Minibinder substitutions against a peptidase M4 C-terminal domain-containing protein

Target, from Actinomycetes: MHYSSGPLNHWFYLASEGSGAKTVNGVSSNSPTCNNKPVTGAGRDVAAKVWYATLTNELTSRSGYAEAREGAIRQAKAIYGKGSAQCTSVAAAFDGIAVPAGTQTCSN

Starting binder, 81 residues: GEAFENLSPEDKKIYKDFIEYLVDRMVKQYGLNEKEKKELYKKQSKIQSEWYKGQSLDEVKEDLKYYLALKDNIPISEVLQ

Folding the sequences together gives this model.
Amino acid sequence: MHYSSGPLNHWFYLASEGSGAKTVNGVSSNSPTCNNKPVTGAGRDVAAKVWYATLTNELTSRSGYAEAREGAIRQAKAIYGKGSAQCTSVAAAFDGIAVPAGTQTCSN
Amino acid sequence: GEAFENLSPEDKKIYKDFIEYLVDRMVKQYGLNEKEKKELYKKQSKIQSEWYKGQSLDEVKEDLKYYLALKDNIPISEVLQ
Repeated sequence: MHYSSGPLNHWFYLASEGSGAKTVNGVSSNSPTCNNKPVTGAGRDVAAKVWYATLTNELTSRSGYAEAREGAIRQAKAIYGKGSAQCTSVAAAFDGIAVPAGTQTCSN
Repeated sequence: GEAFENLSPEDKKIYKDFIEYLVDRMVKQYGLNEKEKKELYKKQSKIQSEWYKGQSLDEVKEDLKYYLALKDNIPISEVLQ
């Protein structure tokens, strides 16, 4: 499994489409996570909006994936509210690519 | 970075296409002008190149496949090894 590997495309896929079994163009598919836990996708527009806010408001040239996770959760709460399904999807997607949790949660 | 330098021309295109895809969605969602679009592309590209520096070529190539699955609605199982 990947740890802090930098799989941004994978994160975007999970946050937008989610994990697990899907039918894509009539073909069954199973999208993986590194922690073997499911992710409910919030849609591509939600994933892109949270990432835009993170990219523009949170990230510096020295930021890594841990800082991106913290910023993305903060931004998801600001946009969609504490405890929102959108924040949950964003956080679960970071879990799914093995980016460790910091102090930001969807509840605080 | 080094992983980008070792990507095939086809994989480099996929890398750049994802950045363009994200930026285009953001431009549409926020009504960004061409200057803002260009600056956003530059920032996204810089972040991705910096983060790929910490990854092996195989990790980068796997990551690119998630965009292919998303862009073309291809089953992720068909694009992963």

The site was largely helical. One target stretch presented L8, N9, H10, F12 and Y13, and another presented R44, D45, A48, K49, W51, Y52 and L55. Around them lay a strand region near V27 and loops near P7, P32 and L59. The binder faced this surface mainly with helices 2, 3 and 4. All structures and effects on binding described here came from computation, and none was measured.

Trial 1. The first substitution was L to K at position 70, in binder helix 4. The leucine had rested against target F12, Y13, E17 and R44, with its backbone hydrogen-bonded to R44. Predicted affinity was lower than for the starting design. The lysine formed a salt bridge with target E17, but it left the aromatic rings and put a positive charge near R44. Lost nonpolar contact and repulsion probably outweighed the new ion pair.

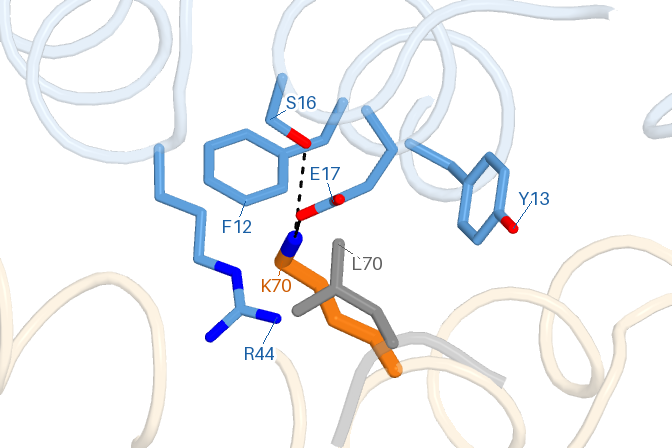
L to K at binder position 70, with the old side chain in gray, the new one in orange, and target F12, Y13, S16, E17 and R44 in blue. Here and below, any dashes link polar atoms that lie close in one sampled model; a bond that most other predictions lack is treated as absent in the text.

Trial 2. Y to F at position 66 altered a helix 4 residue that lay against target N9, H10, Y13 and P32 and hydrogen-bonded to H10. Predicted affinity was essentially unchanged, so the starting design remained the running best. Phenylalanine kept the contacts with target N9, H10 and Y13, suggesting that the ring mattered more than its hydroxyl.

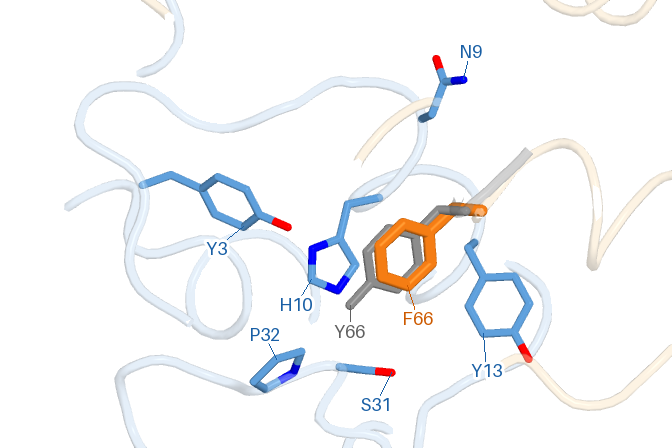
Y to F at binder position 66, with target N9, H10, Y13 and P32.

Trial 3. In the loop after binder helix 3 came Q to H at position 55. The glutamine had touched target S5 and G6 and hydrogen-bonded to the S5 backbone. The substitution was predicted to strengthen binding, and it entered the running best. Histidine kept that bond, lay against target G6 and P7, and added a hydrogen bond to target Y65. Its rigid, polar ring may have bridged these parts of the site better. Nearby, binder I47, Q48 and Y52 also gained contacts.

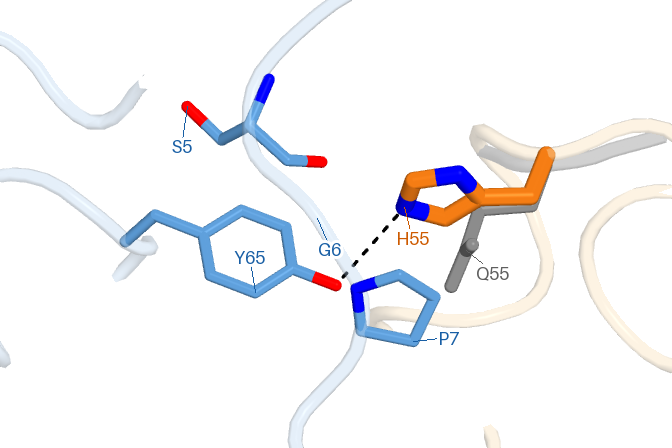
Q to H at binder position 55, with target S5, G6, P7 and Y65.

Trial 4. F to H at position 18, in helix 2, replaced a ring that touched target N9 and F12. This was expected to hurt, and it was set aside. The histidine hydrogen-bonded to target N9 but no longer reached F12, and binder Y21 lost touch with F12 too. A polar ring was probably a poor partner for that nonpolar patch.

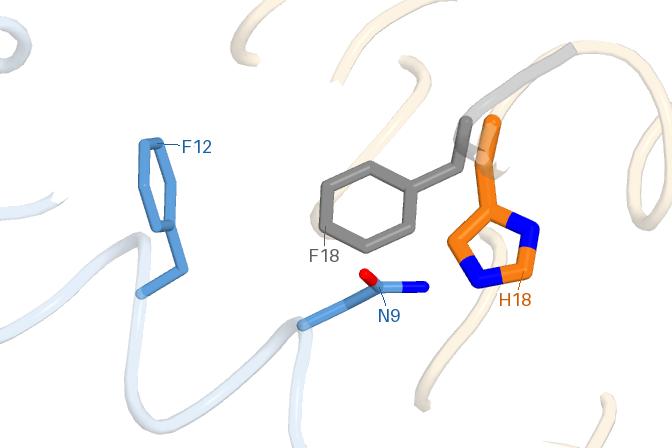
F to H at binder position 18, with target N9 and F12.

Trial 5. This trial combined L to V at position 32, Q to W at position 44, D to L at position 63 and P to Y at position 75. Binder L32 had grazed target Y52, and Q44 had hydrogen-bonded to target W51 beside L55. Binder D63 had bonded to the backbone of target N9 and H10, while P75 sat against target V24, V27 and S29. The result was a large predicted loss. The binder could not be placed reliably, so no new contacts could be read. Removing the polar side chains at 44 and 63 was a plausible cause, but no substitution was tested separately.

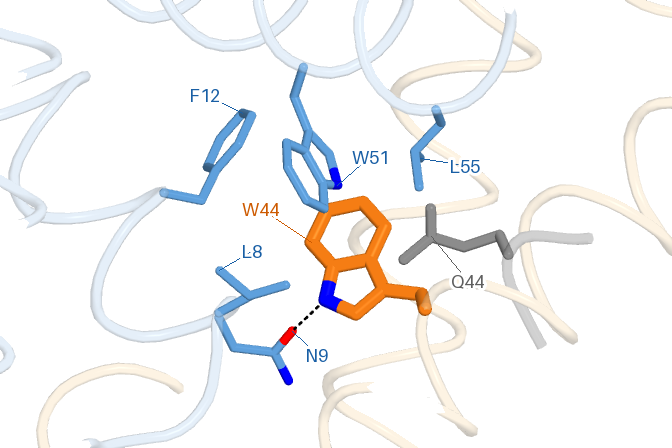
Q to W at binder position 44, with target L8, N9, F12, W51 and L55.

Trial 6. I to S at position 76 changed a helix 5 residue in contact with target Y13 and S31. The substitution was expected to reduce affinity and was dropped. Serine made no lasting contact, and binder N73, P75 and L80 each lost an interaction. The larger hydrophobic side chain had probably held this end of the binder in place.

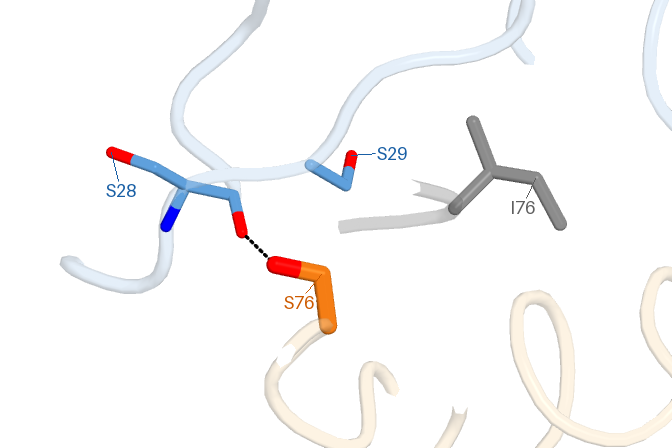
I to S at binder position 76, with the old binder laid onto the new pose and target S28 and S29 drawn.

Trial 7. The substitutions were H to L at position 55, L to M at position 70, N to D at position 73 and L to F at position 80. Binder H55 had bonded to target S5 and Y65, and L70 had touched target F12, Y13, E17 and R44. Binder N73 had bonded to target N25 and R44, and L80 had met target P32. Together they were predicted to weaken binding and were not kept. Binder M70 retained most contacts and D73 formed a salt bridge with target R44, but the leucine at 55 touched only target P7, and F80 drifted off the target. Losing the histidine's bonds may have contributed, though this was not isolated.

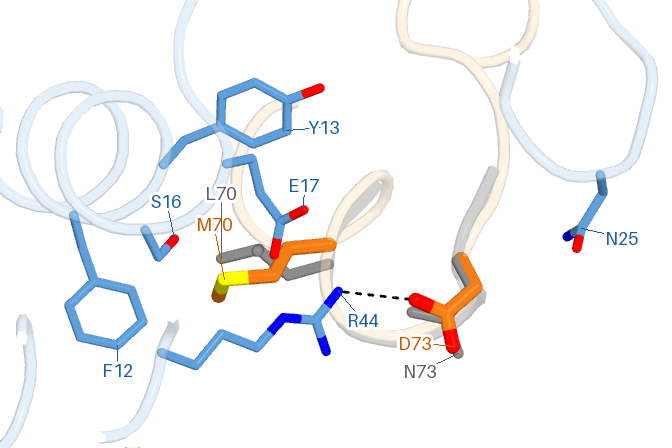
L to M at binder position 70 and N to D at position 73, with target F12, Y13, E17, N25 and R44.

Trial 8. Y to G at position 67 removed a helix 4 side chain that only brushed target N9. This gave a predicted gain and became part of the running best. Glycine was just as marginal a contact. Binder M26 reached target A48 and binder D63 regained a backbone bond to target N9, while other contacts disappeared. Less bulk may have let the helices settle, but the contacts did not clearly explain the result.

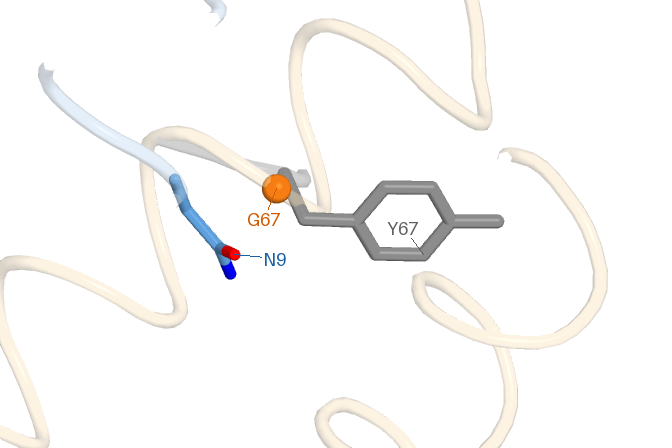
Y to G at binder position 67, with target N9.

Trial 9. L to I at position 70 exchanged the leucine, now against target F12, Y13 and R44, for its isomer. The substitution was expected neither to help nor to hurt, and the running best stood. Isoleucine kept those contacts and the backbone bond to target R44, and also touched E17. Either branched hydrophobic shape seemed to fit.

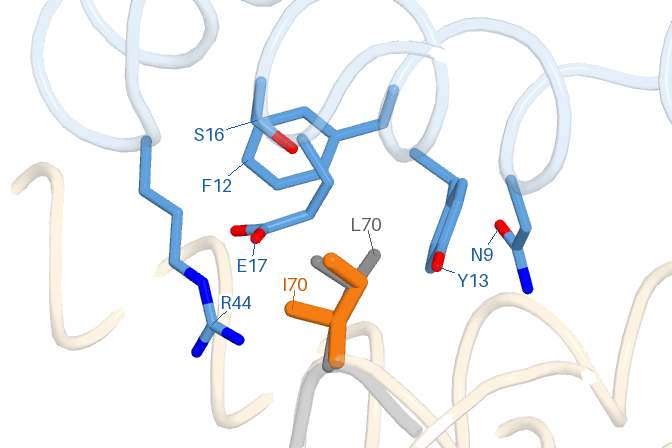
L to I at binder position 70, with target F12, Y13, E17 and R44.

Trial 10. L to M at position 22 came with L to F at position 40, K to E at position 46 and Y to E at position 66. Binder L22 had touched target F12, L40 had touched target Y52 and L55, K46 had no stable partner, and Y66 had covered target N9, H10 and Y13. Predicted affinity was much lower, and the set was discarded. Binder M22 and F40 kept their partners and E46 found none. Binder E66 hydrogen-bonded to target S31 but left N9 and Y13, making the lost ring a likely, unproven contributor.

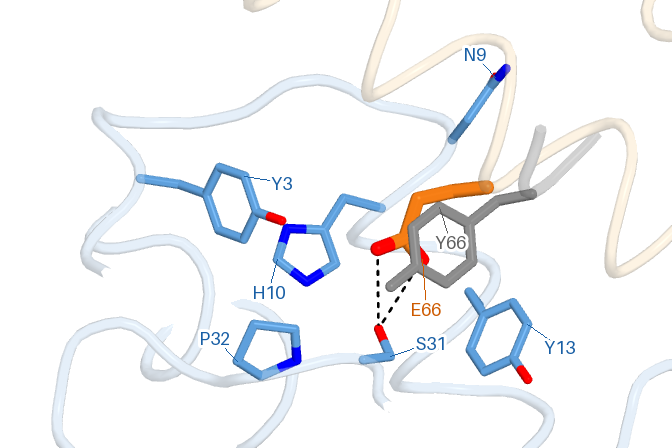
Y to E at binder position 66, with target N9, H10, Y13, S31 and P32.

Trial 11. Y to F at position 66 was tried again, now beside binder G67, where the tyrosine still touched target N9, H10 and Y13 and bonded to H10. Predicted affinity stayed about level, and tyrosine was retained. Phenylalanine covered the same residues plus target P32, so the hydroxyl again appeared dispensable.

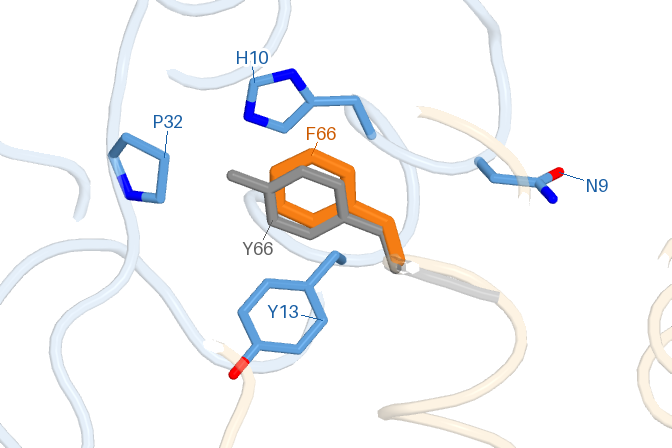
Y to F at binder position 66, with target N9, H10, Y13 and P32.

Trial 12. Y to P at position 66 replaced the same tyrosine over target N9, H10 and Y13. This was a predicted loss, and the running best was unchanged. Proline still touched those residues, but binder M26 lost target A48 and binder Y52 lost target P7. Proline offers less surface than an aromatic ring and lacks the backbone NH that a helix uses, either of which could account for the loss.

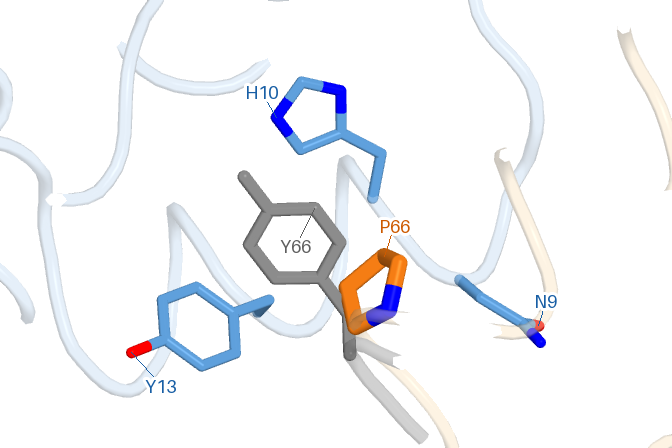
Y to P at binder position 66, with target N9, H10 and Y13.

Trial 13. This set comprised L to I at position 22, E to L at position 59, S to P at position 77 and Q to H at position 81. Binder L22 had met target F12, E59 had skimmed target P7, and the other two had no consistent contact. Little change in affinity was predicted, and none was carried forward. Binder I22 stayed on target F12, the leucine at 59 reached target Y3, and P77 and H81 remained unengaged. Small gains and losses elsewhere may have cancelled.

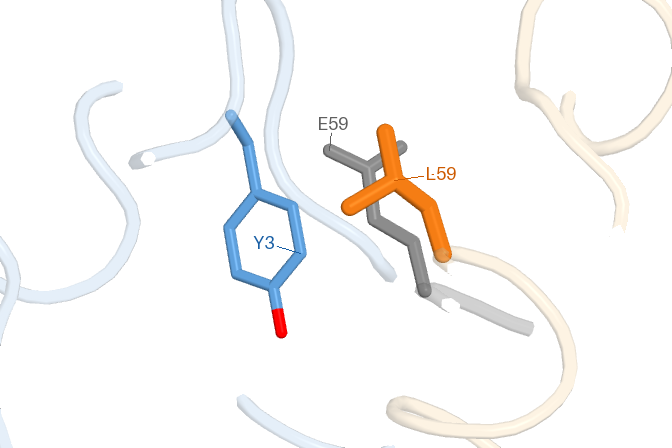
E to L at binder position 59, with target Y3.

Trial 14. M to W at position 26 was joined by W to M at position 51, G to S at position 54 and L to I at position 70. Binder M26 had touched target A48, W51 and Y52. Binder W51 had lain among target W51, L59, S63, G64, Y65 and A68, bonding to the S63 backbone. Binder G54 had no regular partner, and L70 had touched target F12, Y13 and R44. The combination was expected to enhance affinity, and all four entered the running best. Binder W26 kept the methionine's partners, reached target L55 and hydrogen-bonded to the A48 backbone. Binder M51 met target L8, G64 and Y65, S54 grazed Y65, and I70 added target E17. Binder K46 and I47 gained target S61 and T60, respectively. Since I70 alone had been neutral, the gain probably arose among the other three, perhaps from redistributing bulk around target W51.

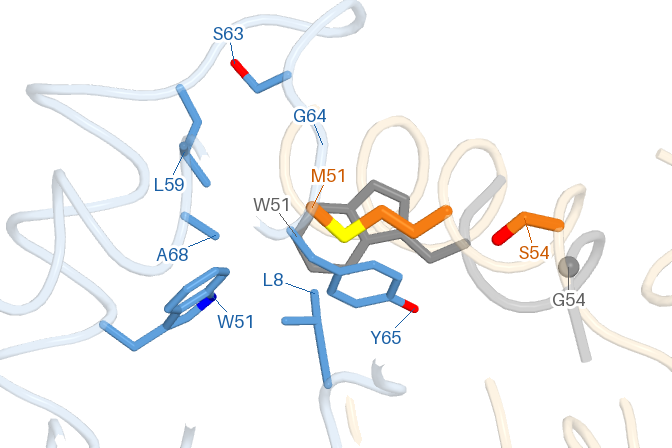
W to M at binder position 51 and G to S at position 54, with target L8, W51, L59, S63, G64 and Y65.

Trial 15. Q to L at position 29 changed a helix 2 residue that touched target K49 and hydrogen-bonded to the backbone of target D45. Binding was predicted to be about as strong as before, so glutamine stayed. Leucine kept the K49 contact without the bond, which suggested that this bond added little overall.

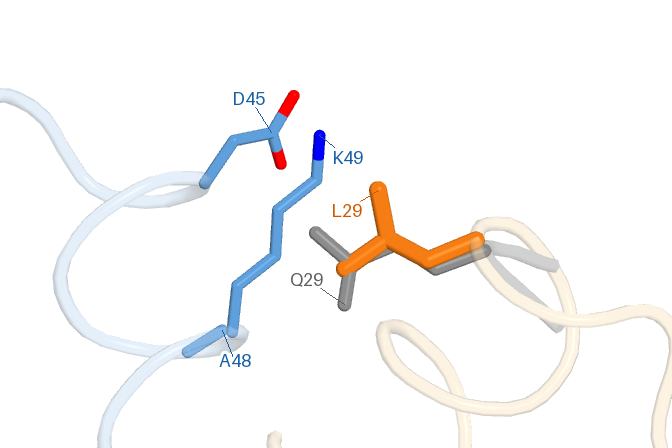
Q to L at binder position 29, with target D45, A48 and K49.

Trial 16. The substitutions were R to H at position 25, W to Y at position 26, Y to M at position 52 and S to Y at position 77. Binder R25 had formed a salt bridge with target D45 beside R44 and A48, and W26 had spanned target A48, W51, Y52 and L55. Binder Y52 had touched target P7, and S77 had skirted target S28, S29 and N30. The set was expected to hurt greatly and was rejected. Binder H25 lost the salt bridge, Y26 no longer reached target W51 or L55, and M52 disengaged. Binder Y77 gained contacts along target V27 to S29, which apparently could not offset these combined losses.

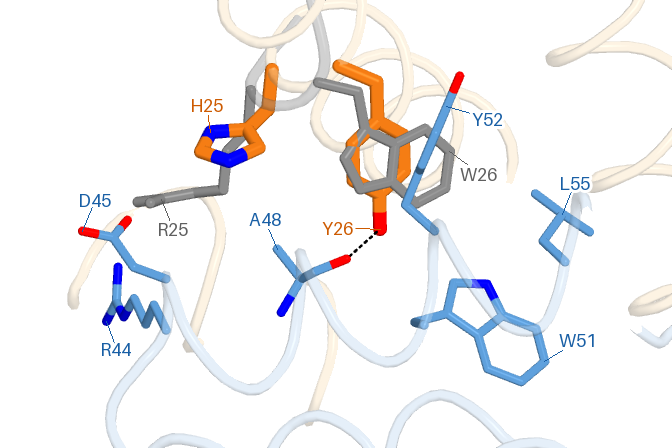
W to Y at binder position 26 and R to H at position 25, with target R44, D45, A48, W51, Y52 and L55.

Trial 17. R to Y at position 25 was combined with I to S at position 47, Y to H at position 66 and G to Y at position 67. Binder R25 had paired with target D45, I47 had rested on target L59 and T60, Y66 had covered target N9, H10 and Y13, and G67 had scarcely met N9. Predicted affinity fell sharply, leaving the running best in place. Binder Y25 exchanged the salt bridge for hydrogen bonds, S47 made only glancing contact, H66 lost the bond to target H10, and Y67 stayed marginal. Binder K43 also lost its bonds to the target backbone. The lost charge, the smaller residue at 47 and the reversal of trial 8 could each have contributed.

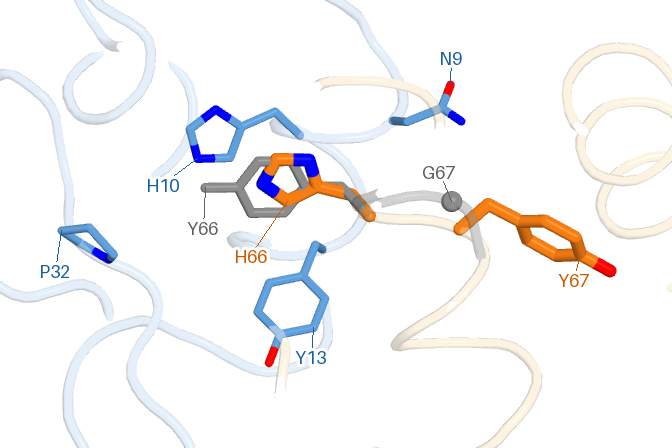
Y to H at binder position 66 and G to Y at position 67, with target N9, H10, Y13 and P32.

Trial 18. I to L at position 76 replaced a residue that touched target Y13 and S31 and made a backbone hydrogen bond to target S29. There was no clear predicted gain or loss, and isoleucine was kept. Leucine preserved the Y13 and S31 contacts without the bond. Taken with the serine result, this suggested that hydrophobic bulk mattered more than exact shape.

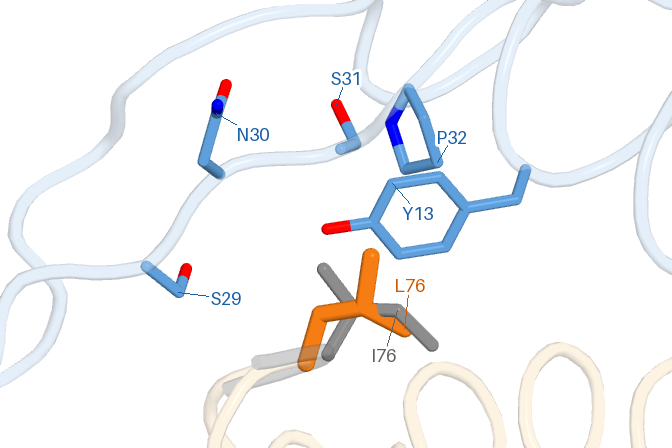
I to L at binder position 76, with target Y13, S29 and S31.

The overall best was the design from trial 14: GEAFENLSPEDKKIYKDFIEYLVDRWVKQYGLNEKEKKELYKKQSKIQSEMYKSHSLDEVKEDLKYGLAIKDNIPISEVLQ

It differed from the start by binder W26, M51, S54, H55, G67 and I70. Its predicted affinity was much higher, and its interface was modelled with confidence.

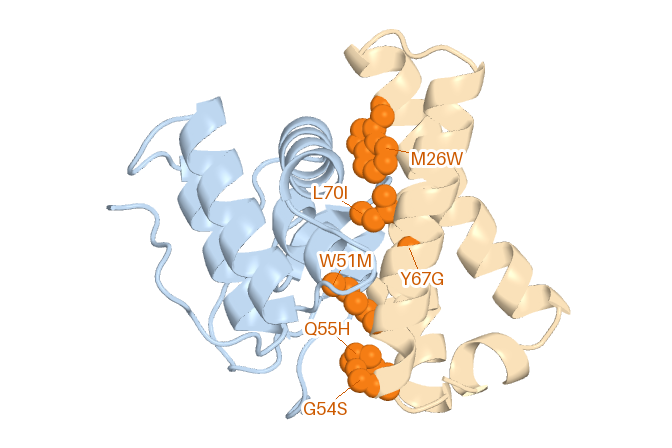
The final complex, with the target in pale blue, the binder in pale orange and the side chains that differ from the start as orange spheres.

For this target, the predictions favored nonpolar cover over F12 and Y13: phenylalanine at binder position 18, tyrosine or phenylalanine at 66, and leucine or isoleucine at 70 and 76. They also favored histidine at 55, bridging the target S5 backbone and Y65, and glycine over tyrosine at 67. Tryptophan at 26, across target A48, W51, Y52 and L55, was favored together with methionine at 51 and serine at 54, though their separate roles were unresolved.

Binder R25 against target D45, Q44 against target W51, I47 against target L59 and T60, and D63 against the target N9 and H10 backbone looked worth preserving, but they were changed only in combinations. The hydroxyl at binder 66 and the amide at 29 appeared optional. The predictions argued against histidine at 18, proline at 66, lysine at 70 beside target R44, and serine at 76. At positions 18 and 70, a new hydrogen bond or salt bridge did not appear to repay the loss of hydrophobic contact.